The target was ribonuclease P protein component 4 from Methanobrevibacter smithii.

Target sequence: MSRGKRPKWMIEIAIERMNILFERAEMEFERHPERSNRYVVLAKKLSTKYNTKIPDKWARRYCKRCNKFLYPGHNATVRLVNEEVNILCGECGHVMKIPYHKEKKNKRRARYESIKKRNDE

Starting nanobody, numbered sequentially: EVQLVESGGGLVQPGRSLTLSCAASGFIFRGYIVGWYRQAPGKQRELVAAIDGGFGDSIDSVRGRFTISRDNAKNSIYLQMNSLRPEDTALYYCARLDPTKDDTEEYEYWGQGTQVTVSS

Predicted starting complex, target first:
Amino acid sequence: MSRGKRPKWMIEIAIERMNILFERAEMEFERHPERSNRYVVLAKKLSTKYNTKIPDKWARRYCKRCNKFLYPGHNATVRLVNEEVNILCGECGHVMKIPYHKEKKNKRRARYESIKKRNDE
Amino acid sequence: EVQLVESGGGLVQPGRSLTLSCAASGFIFRGYIVGWYRQAPGKQRELVAAIDGGFGDSIDSVRGRFTISRDNAKNSIYLQMNSLRPEDTALYYCARLDPTKDDTEEYEYWGQGTQVTVSS
């Protein structure tokens, strides 16, 4: 069930739980990758239930296409290409692109702020 | 308070090696993409290497010579620079690359940098 806004304490609890799930996913990946994938599923369910974004530090720890946990060096690789950081998912081949040039980073930040302002209206 | 402390620079001859270090306090490197930038006199600051988790890459001009690594327990990143060339002369900085919810907080966290000078 999705509502417009949640109480701040509820959002904080959801974020804490998402952090715990991703930390466990990272810890268990080498021996039990299937558990790590399950923890990603649970974190995404929390995000939907509480209408709360997964913390940015975990945005690259799962594939946006196949939803598997990503552990760089094992099933994900980093490439610096065309002024972007490309994160390649080894499971399905999806590429997540993050701009890294200072000028490009500033432009991306300004666009994010514009989208955020529109959403808060 | 966020602080970034770069170290390990110096004056070296062409073909030599240096290892740069960066320690952070006031924010955490773990879970973020972090990288090394450099700024030569009269030029813009450019990213030379980045790492996500334990896997990194370098830009084409230094690939094979520069290797980035991290130690999350020390909240630190390193840049191993081999086969140094005069064109690598620059002030080197570390930074987190990821966007944040508060663009102002993440936008301008730079340390003093560490000078690398490659000259005979």

All structures and substitution effects were predicted computationally, not determined by experiment.

## Candidate 1

The binder received Ile33→Leu in CDR1 and Asp52→Leu and Phe55→Ser in CDR2. Ile33 had contacted target Arg60 and Val85, Asp52 had formed salt bridges with Arg60 and Arg61, and Phe55 had covered Pro72, Gly73, Thr77 and Val78. After these substitutions, the binder showed a large gain in predicted affinity and became the reference.

In a shifted pose, Leu33 met target Val85 and Ile98, and Leu52 rested on Pro72. Ser55 and Gly54 hydrogen-bonded to the target backbone at Val78 and Pro72, respectively. Closer seating of CDR2 may have outweighed the lost salt bridges, although no substitution was isolated.

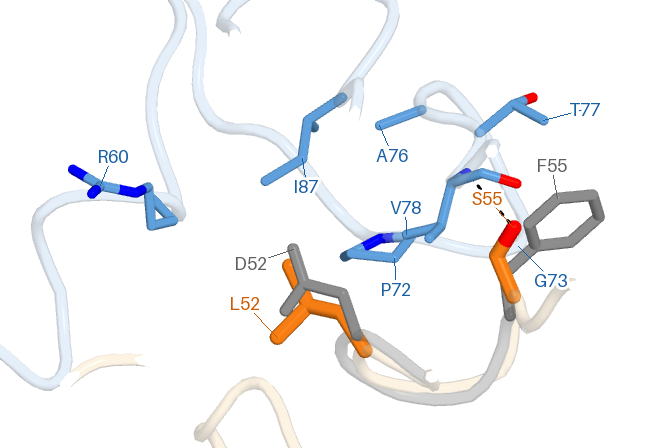
Phe55→Ser and Asp52→Leu near target Arg60, Pro72 and Val78, with old side chains gray, new ones orange and target residues blue. These views use one predicted model apiece and draw its polar contacts as dashes; the text goes by what most predictions agree on, which may be fewer bonds.

## Candidate 2

Gly31→Asp, Tyr32→Ser and Thr100→Asp were combined. Tyr32 had leaned on target Lys57, which Gly31 grazed, and Thr100 had brushed Asp56. With these changes, binding was predicted to be compromised.

Ser32 made no stable contact, and Asp31 reached target Lys57 but lay near the like-charged Glu26. These costs possibly exceeded the benefit of Asp100 pairing with target Lys53 and Lys104.

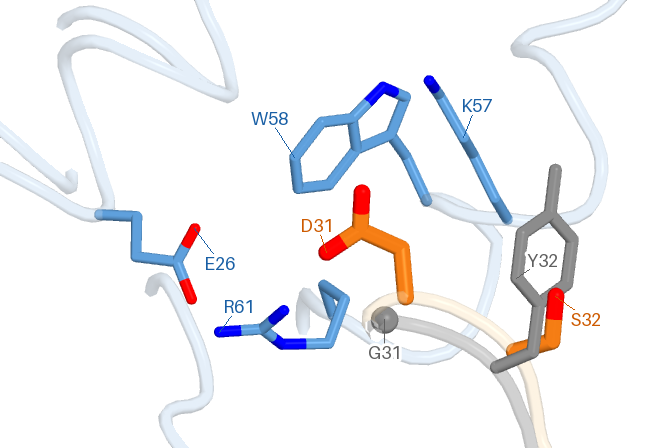
Gly31→Asp and Tyr32→Ser near target Glu26 and Lys57.

## Candidate 3

The substitutions were Ser58→Tyr, Asp98→Ala and Glu106→Asp. Only Asp98 had been firmly engaged, in a salt bridge with target Arg60. Modelling flagged the candidate as probably looser than the reference.

That bridge disappeared, while Asp106 paired with target Arg108. Binder Leu47, Ala50 and Ile59 all left target Leu80, so lost hydrophobic packing was a plausible cause.

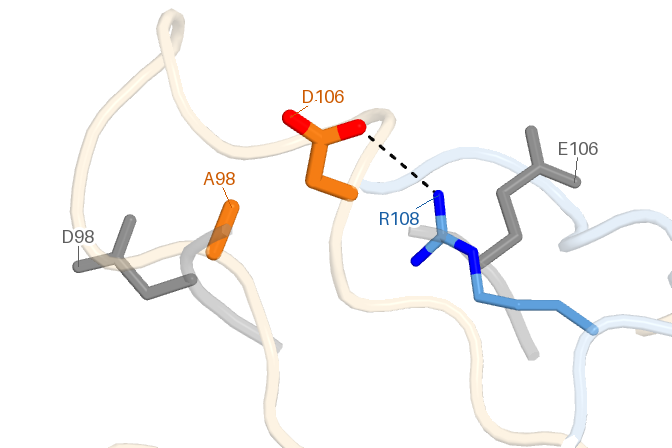
Glu106→Asp and Asp98→Ala with target Arg108, the old binder overlaid on the new pose.

## Candidate 4

Gly31→Asp, Asp98→Ala, Pro99→Ile and Thr100→Asp replaced the partner of target Arg60 and three marginal contacts. The variant gave predicted parity and was not retained.

Asp31 paired with target Lys57, and Ile99 lay against Asp56, Ala59 and Arg60. These gains may have offset the lost bridge and repulsion between binder Asp100 and target Asp56.

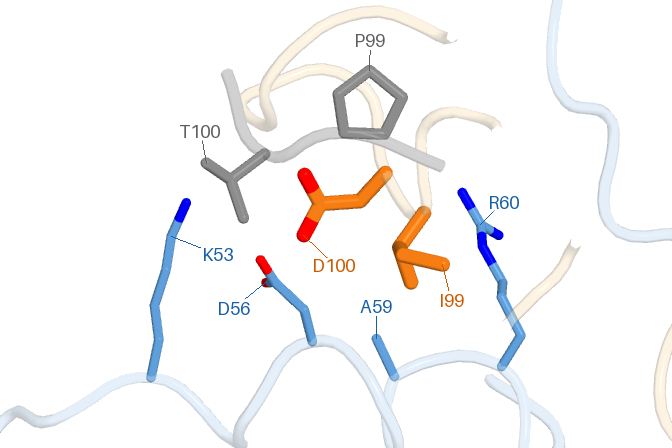
Pro99→Ile and Thr100→Asp near target Asp56 and Arg60, the old binder overlaid on the new pose.

## Candidate 5

Tyr32→Glu, Ser55→Val and Leu97→Lys altered residues that had, respectively, contacted target Lys57, bonded to the Val78 backbone and grazed Val85. Afterwards, the binder showed a predicted loss in affinity relative to the reference.

Valine lacks a hydroxyl, and the hydrogen bonds to target Val78 and Pro72 both vanished. Glu32 scarcely reached target Lys57, and Lys97 approached the positive Arg60. Any of these could have contributed.

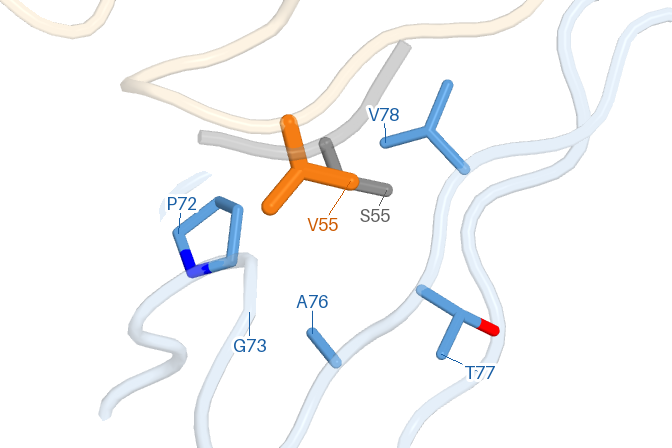
Ser55→Val near target Pro72, Gly73 and Val78.

## Candidate 6

Tyr32→Ser, Ser58→Thr and Thr100→Asp changed the ring on target Lys57 and light contacts with Leu80 and Asp56. With this set, binding was expected to suffer.

Ser32 disengaged, Asp100 sat near target Asp56, and binder Ile59 left target Leu80. Reduced packing and charge repulsion were likely reasons.

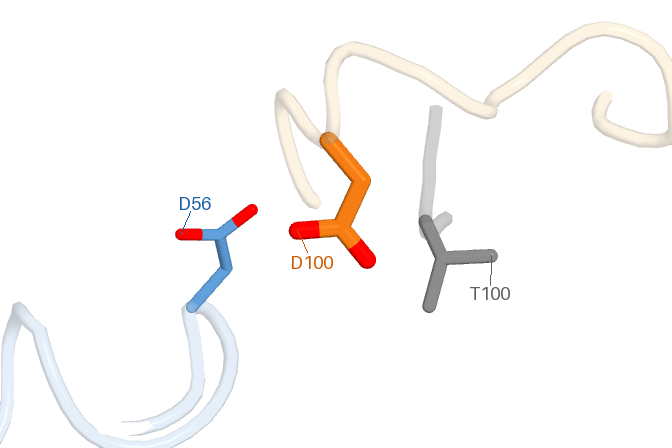
Thr100→Asp beside target Asp56.

## Candidate 7

Tyr32→Ser accompanied Gly56→Ala, Ser58→Tyr and Glu106→Asp. Apart from Tyr32 on target Lys57, the original residues had made little contact. The prediction was probably looser binding than the reference.

No new side chain engaged firmly, and binder Ala50 and Ile59 withdrew from target Leu80, again suggesting uncompensated packing losses.

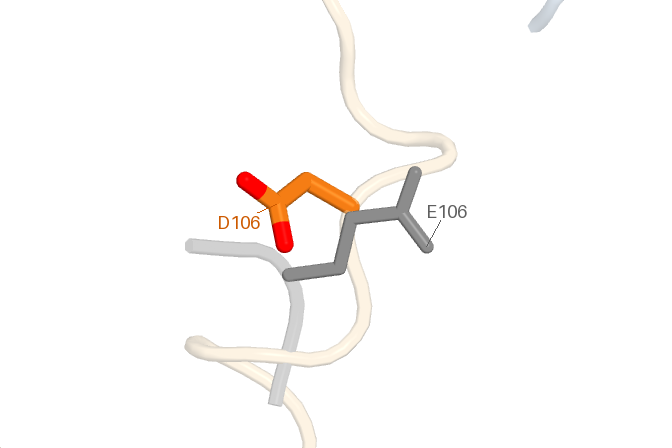
Glu106→Asp, the old binder overlaid on the new pose, with no target residue close enough to draw.

## Candidate 8

Gly53→Leu and Gly54→Asp were joined by Asp98→Ala. Gly53 had grazed target Pro72, Gly54 had bonded to its backbone, and Asp98 had paired with Arg60. The variant gave a predicted affinity gain and became the reference.

Leu53 nestled against target Arg61, Tyr71 and Pro72, while Asp54 kept the backbone bond and added a hydrogen bond to His74. The enlarged CDR2 footprint probably more than repaid the lost salt bridge.

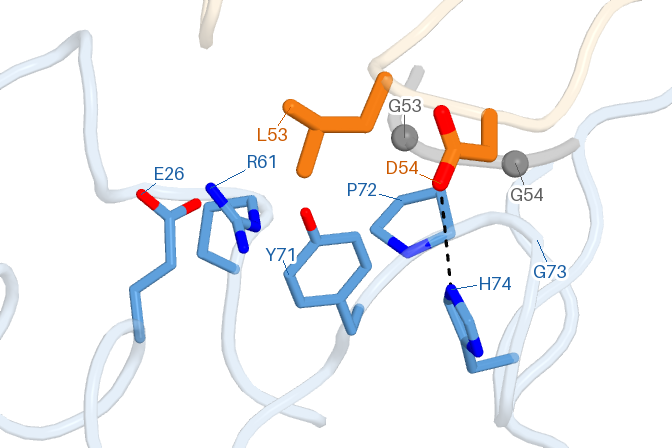
Gly54→Asp and Gly53→Leu near target Arg61, Tyr71, Pro72 and His74.

## Candidate 9

The binder received Tyr32→Ser, Ser58→Thr, Asp103→Thr and Glu106→Asp. Only Tyr32, on target Lys57, had made substantial contact. After substitution, computed affinity matched that of the reference, which was kept.

Thr103 hydrogen-bonded to target Asp56, and Asp106 paired with Arg108 and Lys117, perhaps compensating for the missing ring.

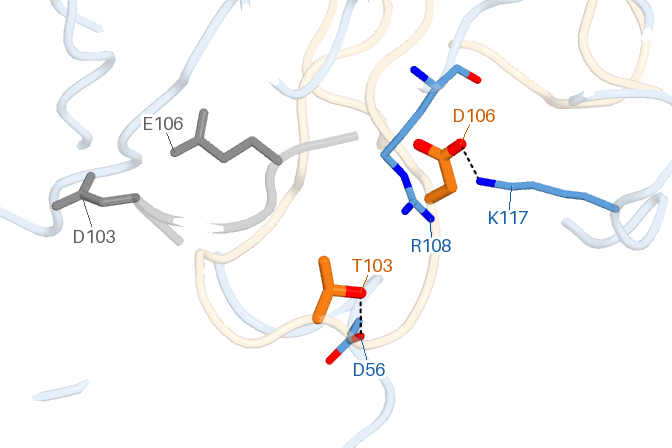
Glu106→Asp and Asp103→Thr with target Asp56, Arg108 and Lys117, the old binder overlaid on the new pose.

## Candidate 10

Gly31→Asp, Glu105→Asp and Glu108→Val were combined. Gly31 had brushed target Lys57, Glu105 had no steady partner, and Glu108 had grazed target Arg108. Binding was predicted to be essentially untouched.

Asp31 formed a salt bridge with target Lys57 and Val108 met Lys105, but binder Arg30 approached target Arg61, possibly cancelling the benefit.

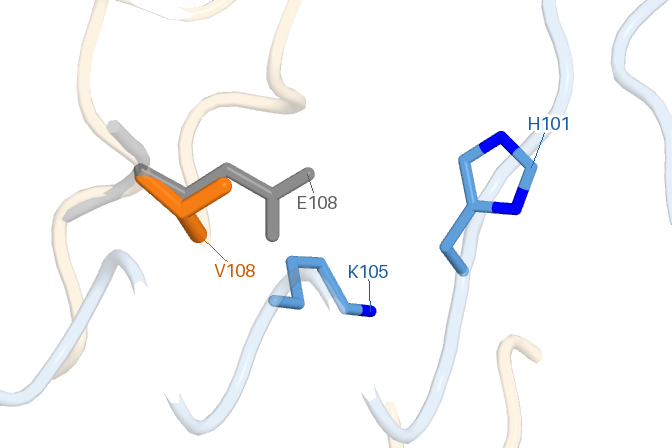
Glu108→Val near target His101 and Lys105.

## Candidate 11

Pro99→Ile came with Asp102→Glu and Glu108→Val. Binder Pro99 had touched target Asp56 and bonded through its backbone to Arg60; the others were peripheral. Modelling flagged the candidate as probably indistinguishable from the reference.

Ile99 added packing against target Arg60, and Val108 against Arg108. Binder Tyr32 and Leu53 lost target Lys57 and Arg61, however, suggesting an even exchange.

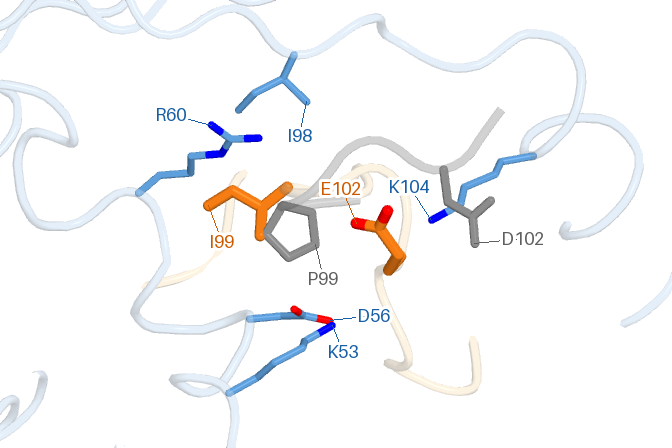
Pro99→Ile and Asp102→Glu near target Asp56, Arg60 and Lys104.

## Candidate 12

The substitutions were Leu52→Trp, Ser55→Val, Leu97→Trp and Pro99→Asp. Leu52 and Ser55 had rested on target Pro72, with Ser55 also bonding to Val78; Leu97 had grazed target Val85, and binder Pro99 had engaged Asp56 and Arg60. The variant gave a predicted affinity loss.

Both tryptophans gained contacts, but the hydrogen bonds to target Pro72 and Val78 disappeared, and Asp99 faced target Asp56. Extra bulk apparently could not make up for poorer polar complementarity.

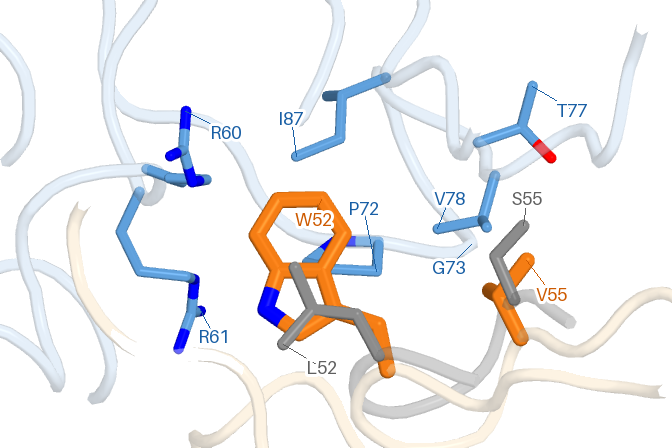
Leu52→Trp and Ser55→Val near target Arg60, Pro72, Val78 and Ile87.

## Candidate 13

Leu53→Tyr, Leu97→Gln, Pro99→His and Thr104→Tyr were introduced. Leu53 had covered target Arg61, Tyr71 and Pro72, binder Pro99 had engaged Asp56 and Arg60, and the others made glancing contacts. The binder then showed lower predicted affinity than the reference.

Tyr53 kept its neighbours and added hydrogen bonds to target Glu26 and Arg61, so its contacts did not explain the decline. Loss of the backbone bond from position 99 to target Arg60, and of binder Tyr32 packing, may have mattered.

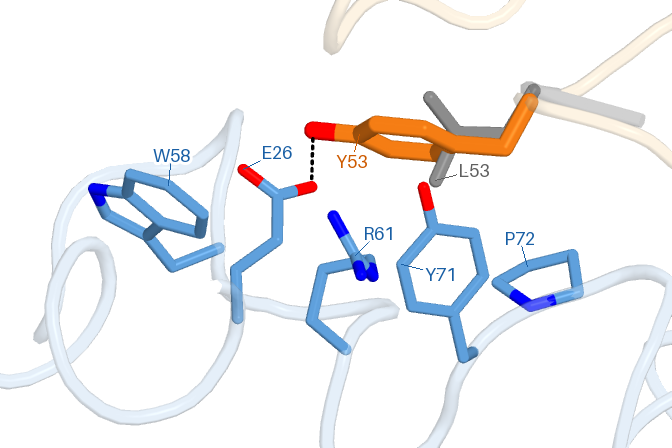
Leu53→Tyr among target Glu26, Arg61, Tyr71 and Pro72.

## Candidate 14

Gly31→Tyr, Ile59→Trp, Pro99→Trp and Tyr109→Ile replaced residues lying by target Lys57, Leu80, Asp56 and Ala110, respectively. With these changes, binding was expected to stay about the same.

The new aromatics spread onto further target residues, including Trp58, Val81 and Tyr100, whereas Ile109 disengaged. Repulsion between binder Arg30 and target Arg61 may also have countered the gains.

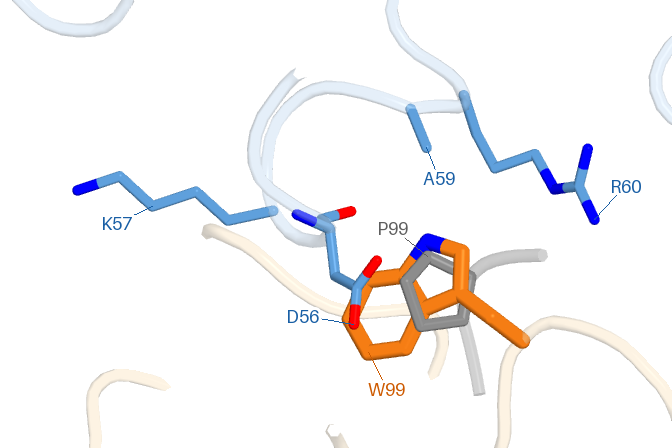
Pro99→Trp near target Asp56, Lys57 and Arg60.

## Candidate 15

The binder received Ser58→Tyr, Pro99→Ile, Thr104→Gly and Glu108→Val. Only its Pro99 had been firmly engaged, at target Asp56 and Arg60. Modelling flagged the candidate as probably slightly tighter, and it became the reference.

All the new residues touched the target only lightly, and binder Ile59 left target Leu80. Framework Tyr37 gained a hydrogen bond to the target Tyr100 backbone, so the small benefit may have come from repositioning.

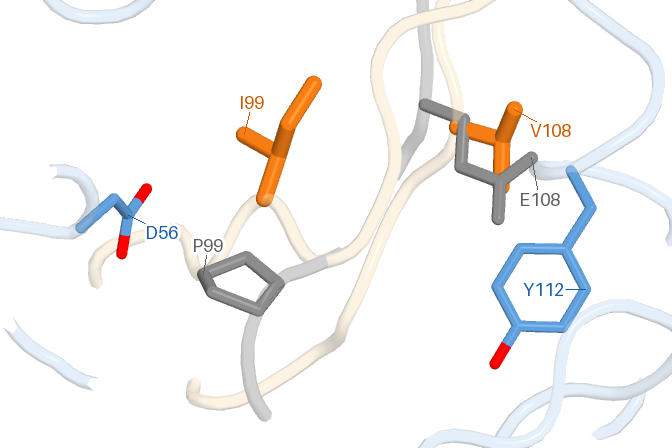
Pro99→Ile and Glu108→Val with target Asp56 and Tyr112, the old binder overlaid on the new pose.

## Candidate 16

Tyr32→Glu, Ala98→Arg and Glu105→Trp were combined. Tyr32 had lain against target Asp56 and Lys57, while the others had made little contact. The variant gave a loss in computed affinity.

Trp105 made broad contacts around target Val85 and Tyr100, and Arg98 reached Ile115. However, binder position 32 lost its packing, Tyr37 its hydrogen bond and Leu53 its contact with target Arg61, which together probably cost more.

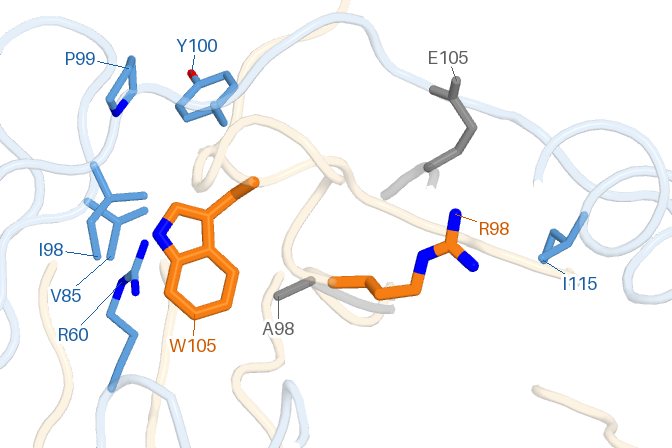
Glu105→Trp and Ala98→Arg with target Val85, Tyr100 and Ile115, the old binder overlaid on the new pose.

## Candidate 17

Lys101→Asn, Tyr107→Gln and Tyr109→Ile altered largely unengaged residues, with Tyr107 just reaching target Tyr112. Afterwards, the binder showed predicted parity with the reference.

Gln107 hydrogen-bonded to target Glu103 and Arg108, and binder Asp103 paired with target Arg111, perhaps balancing the lost bond from binder Tyr37.

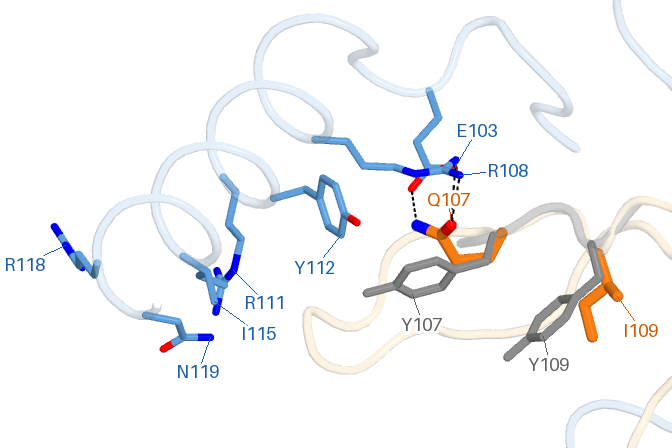
Tyr107→Gln and Tyr109→Ile near target Glu103, Arg108 and Tyr112.

## Candidate 18

The substitutions were Leu52→Arg, Tyr58→Met and Glu105→Asp. Leu52 had rested on target Pro72, Tyr58 had grazed Leu80, and Glu105 had no stable partner. Binding was predicted to be about unchanged, and the reference stood.

Arg52 retained target Pro72 and bonded to the backbone of Asp56, Lys57 and Ala59, while Asp105 paired with target Lys104 and Lys107. Contacts lost by binder Tyr37 and Leu53 may have offset these additions.

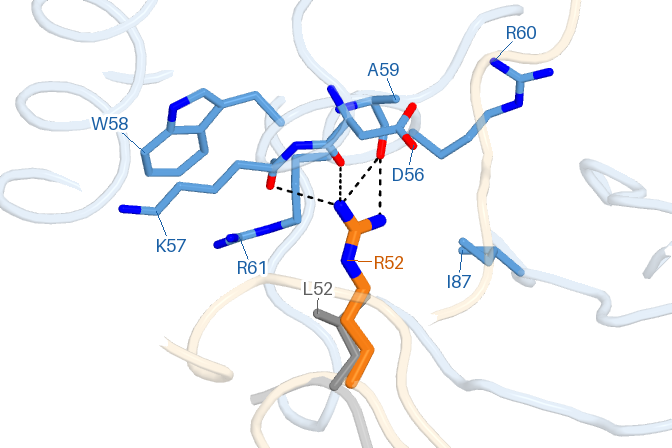
Leu52→Arg near target Asp56, Lys57, Ala59 and Arg61.

## Resulting design and target preferences

Candidate 15, which also carried the substitutions of candidates 1 and 8, was the best design and was predicted to bind far better than the start.

Final sequence: EVQLVESGGGLVQPGRSLTLSCAASGFIFRGYLVGWYRQAPGKQRELVAAILLDSGDYIDSVRGRFTISRDNAKNSIYLQMNSLRPEDTALYYCARLAITKDDGEEYVYWGQGTQVTVSS

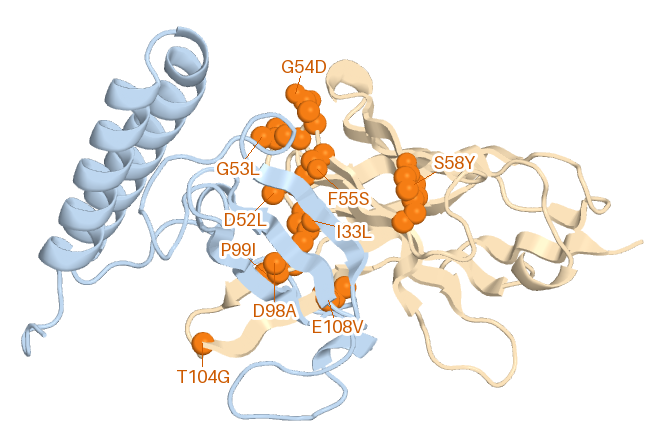
The final complex, with the target pale blue, the binder pale orange and side chains differing from the start as orange spheres.

The predictions favored a CDR2 fitted closely to the target from Tyr71 to Leu80. This meant aliphatic leucines at binder positions 52 and 53 against target Pro72, Asp54 bonding to Pro72 and His74, and a small hydroxyl at 55 for the Val78 backbone. Support came from aromatic Tyr32 on target Asp56 and Lys57, Leu33 on target Val85, and framework Tyr37 and Leu47 around target Tyr100. Binder Asp57 bonded to the target Leu80 backbone, and Arg30 and Glu106 paired with target Glu26 and Arg60.

Because substitutions came in groups, individual preferences remained inferences. On the binder, arginine at 52, alanine at 98 and isoleucine or tryptophan at 99 appeared tolerated. The predictions argued against valine at 55, replacing Leu97, removing Tyr32 without compensation and placing acidic residues beside target Glu26 or Asp56. They favored keeping the CDR2 hydrogen bonds and packing over adding large aromatics or peripheral salt bridges.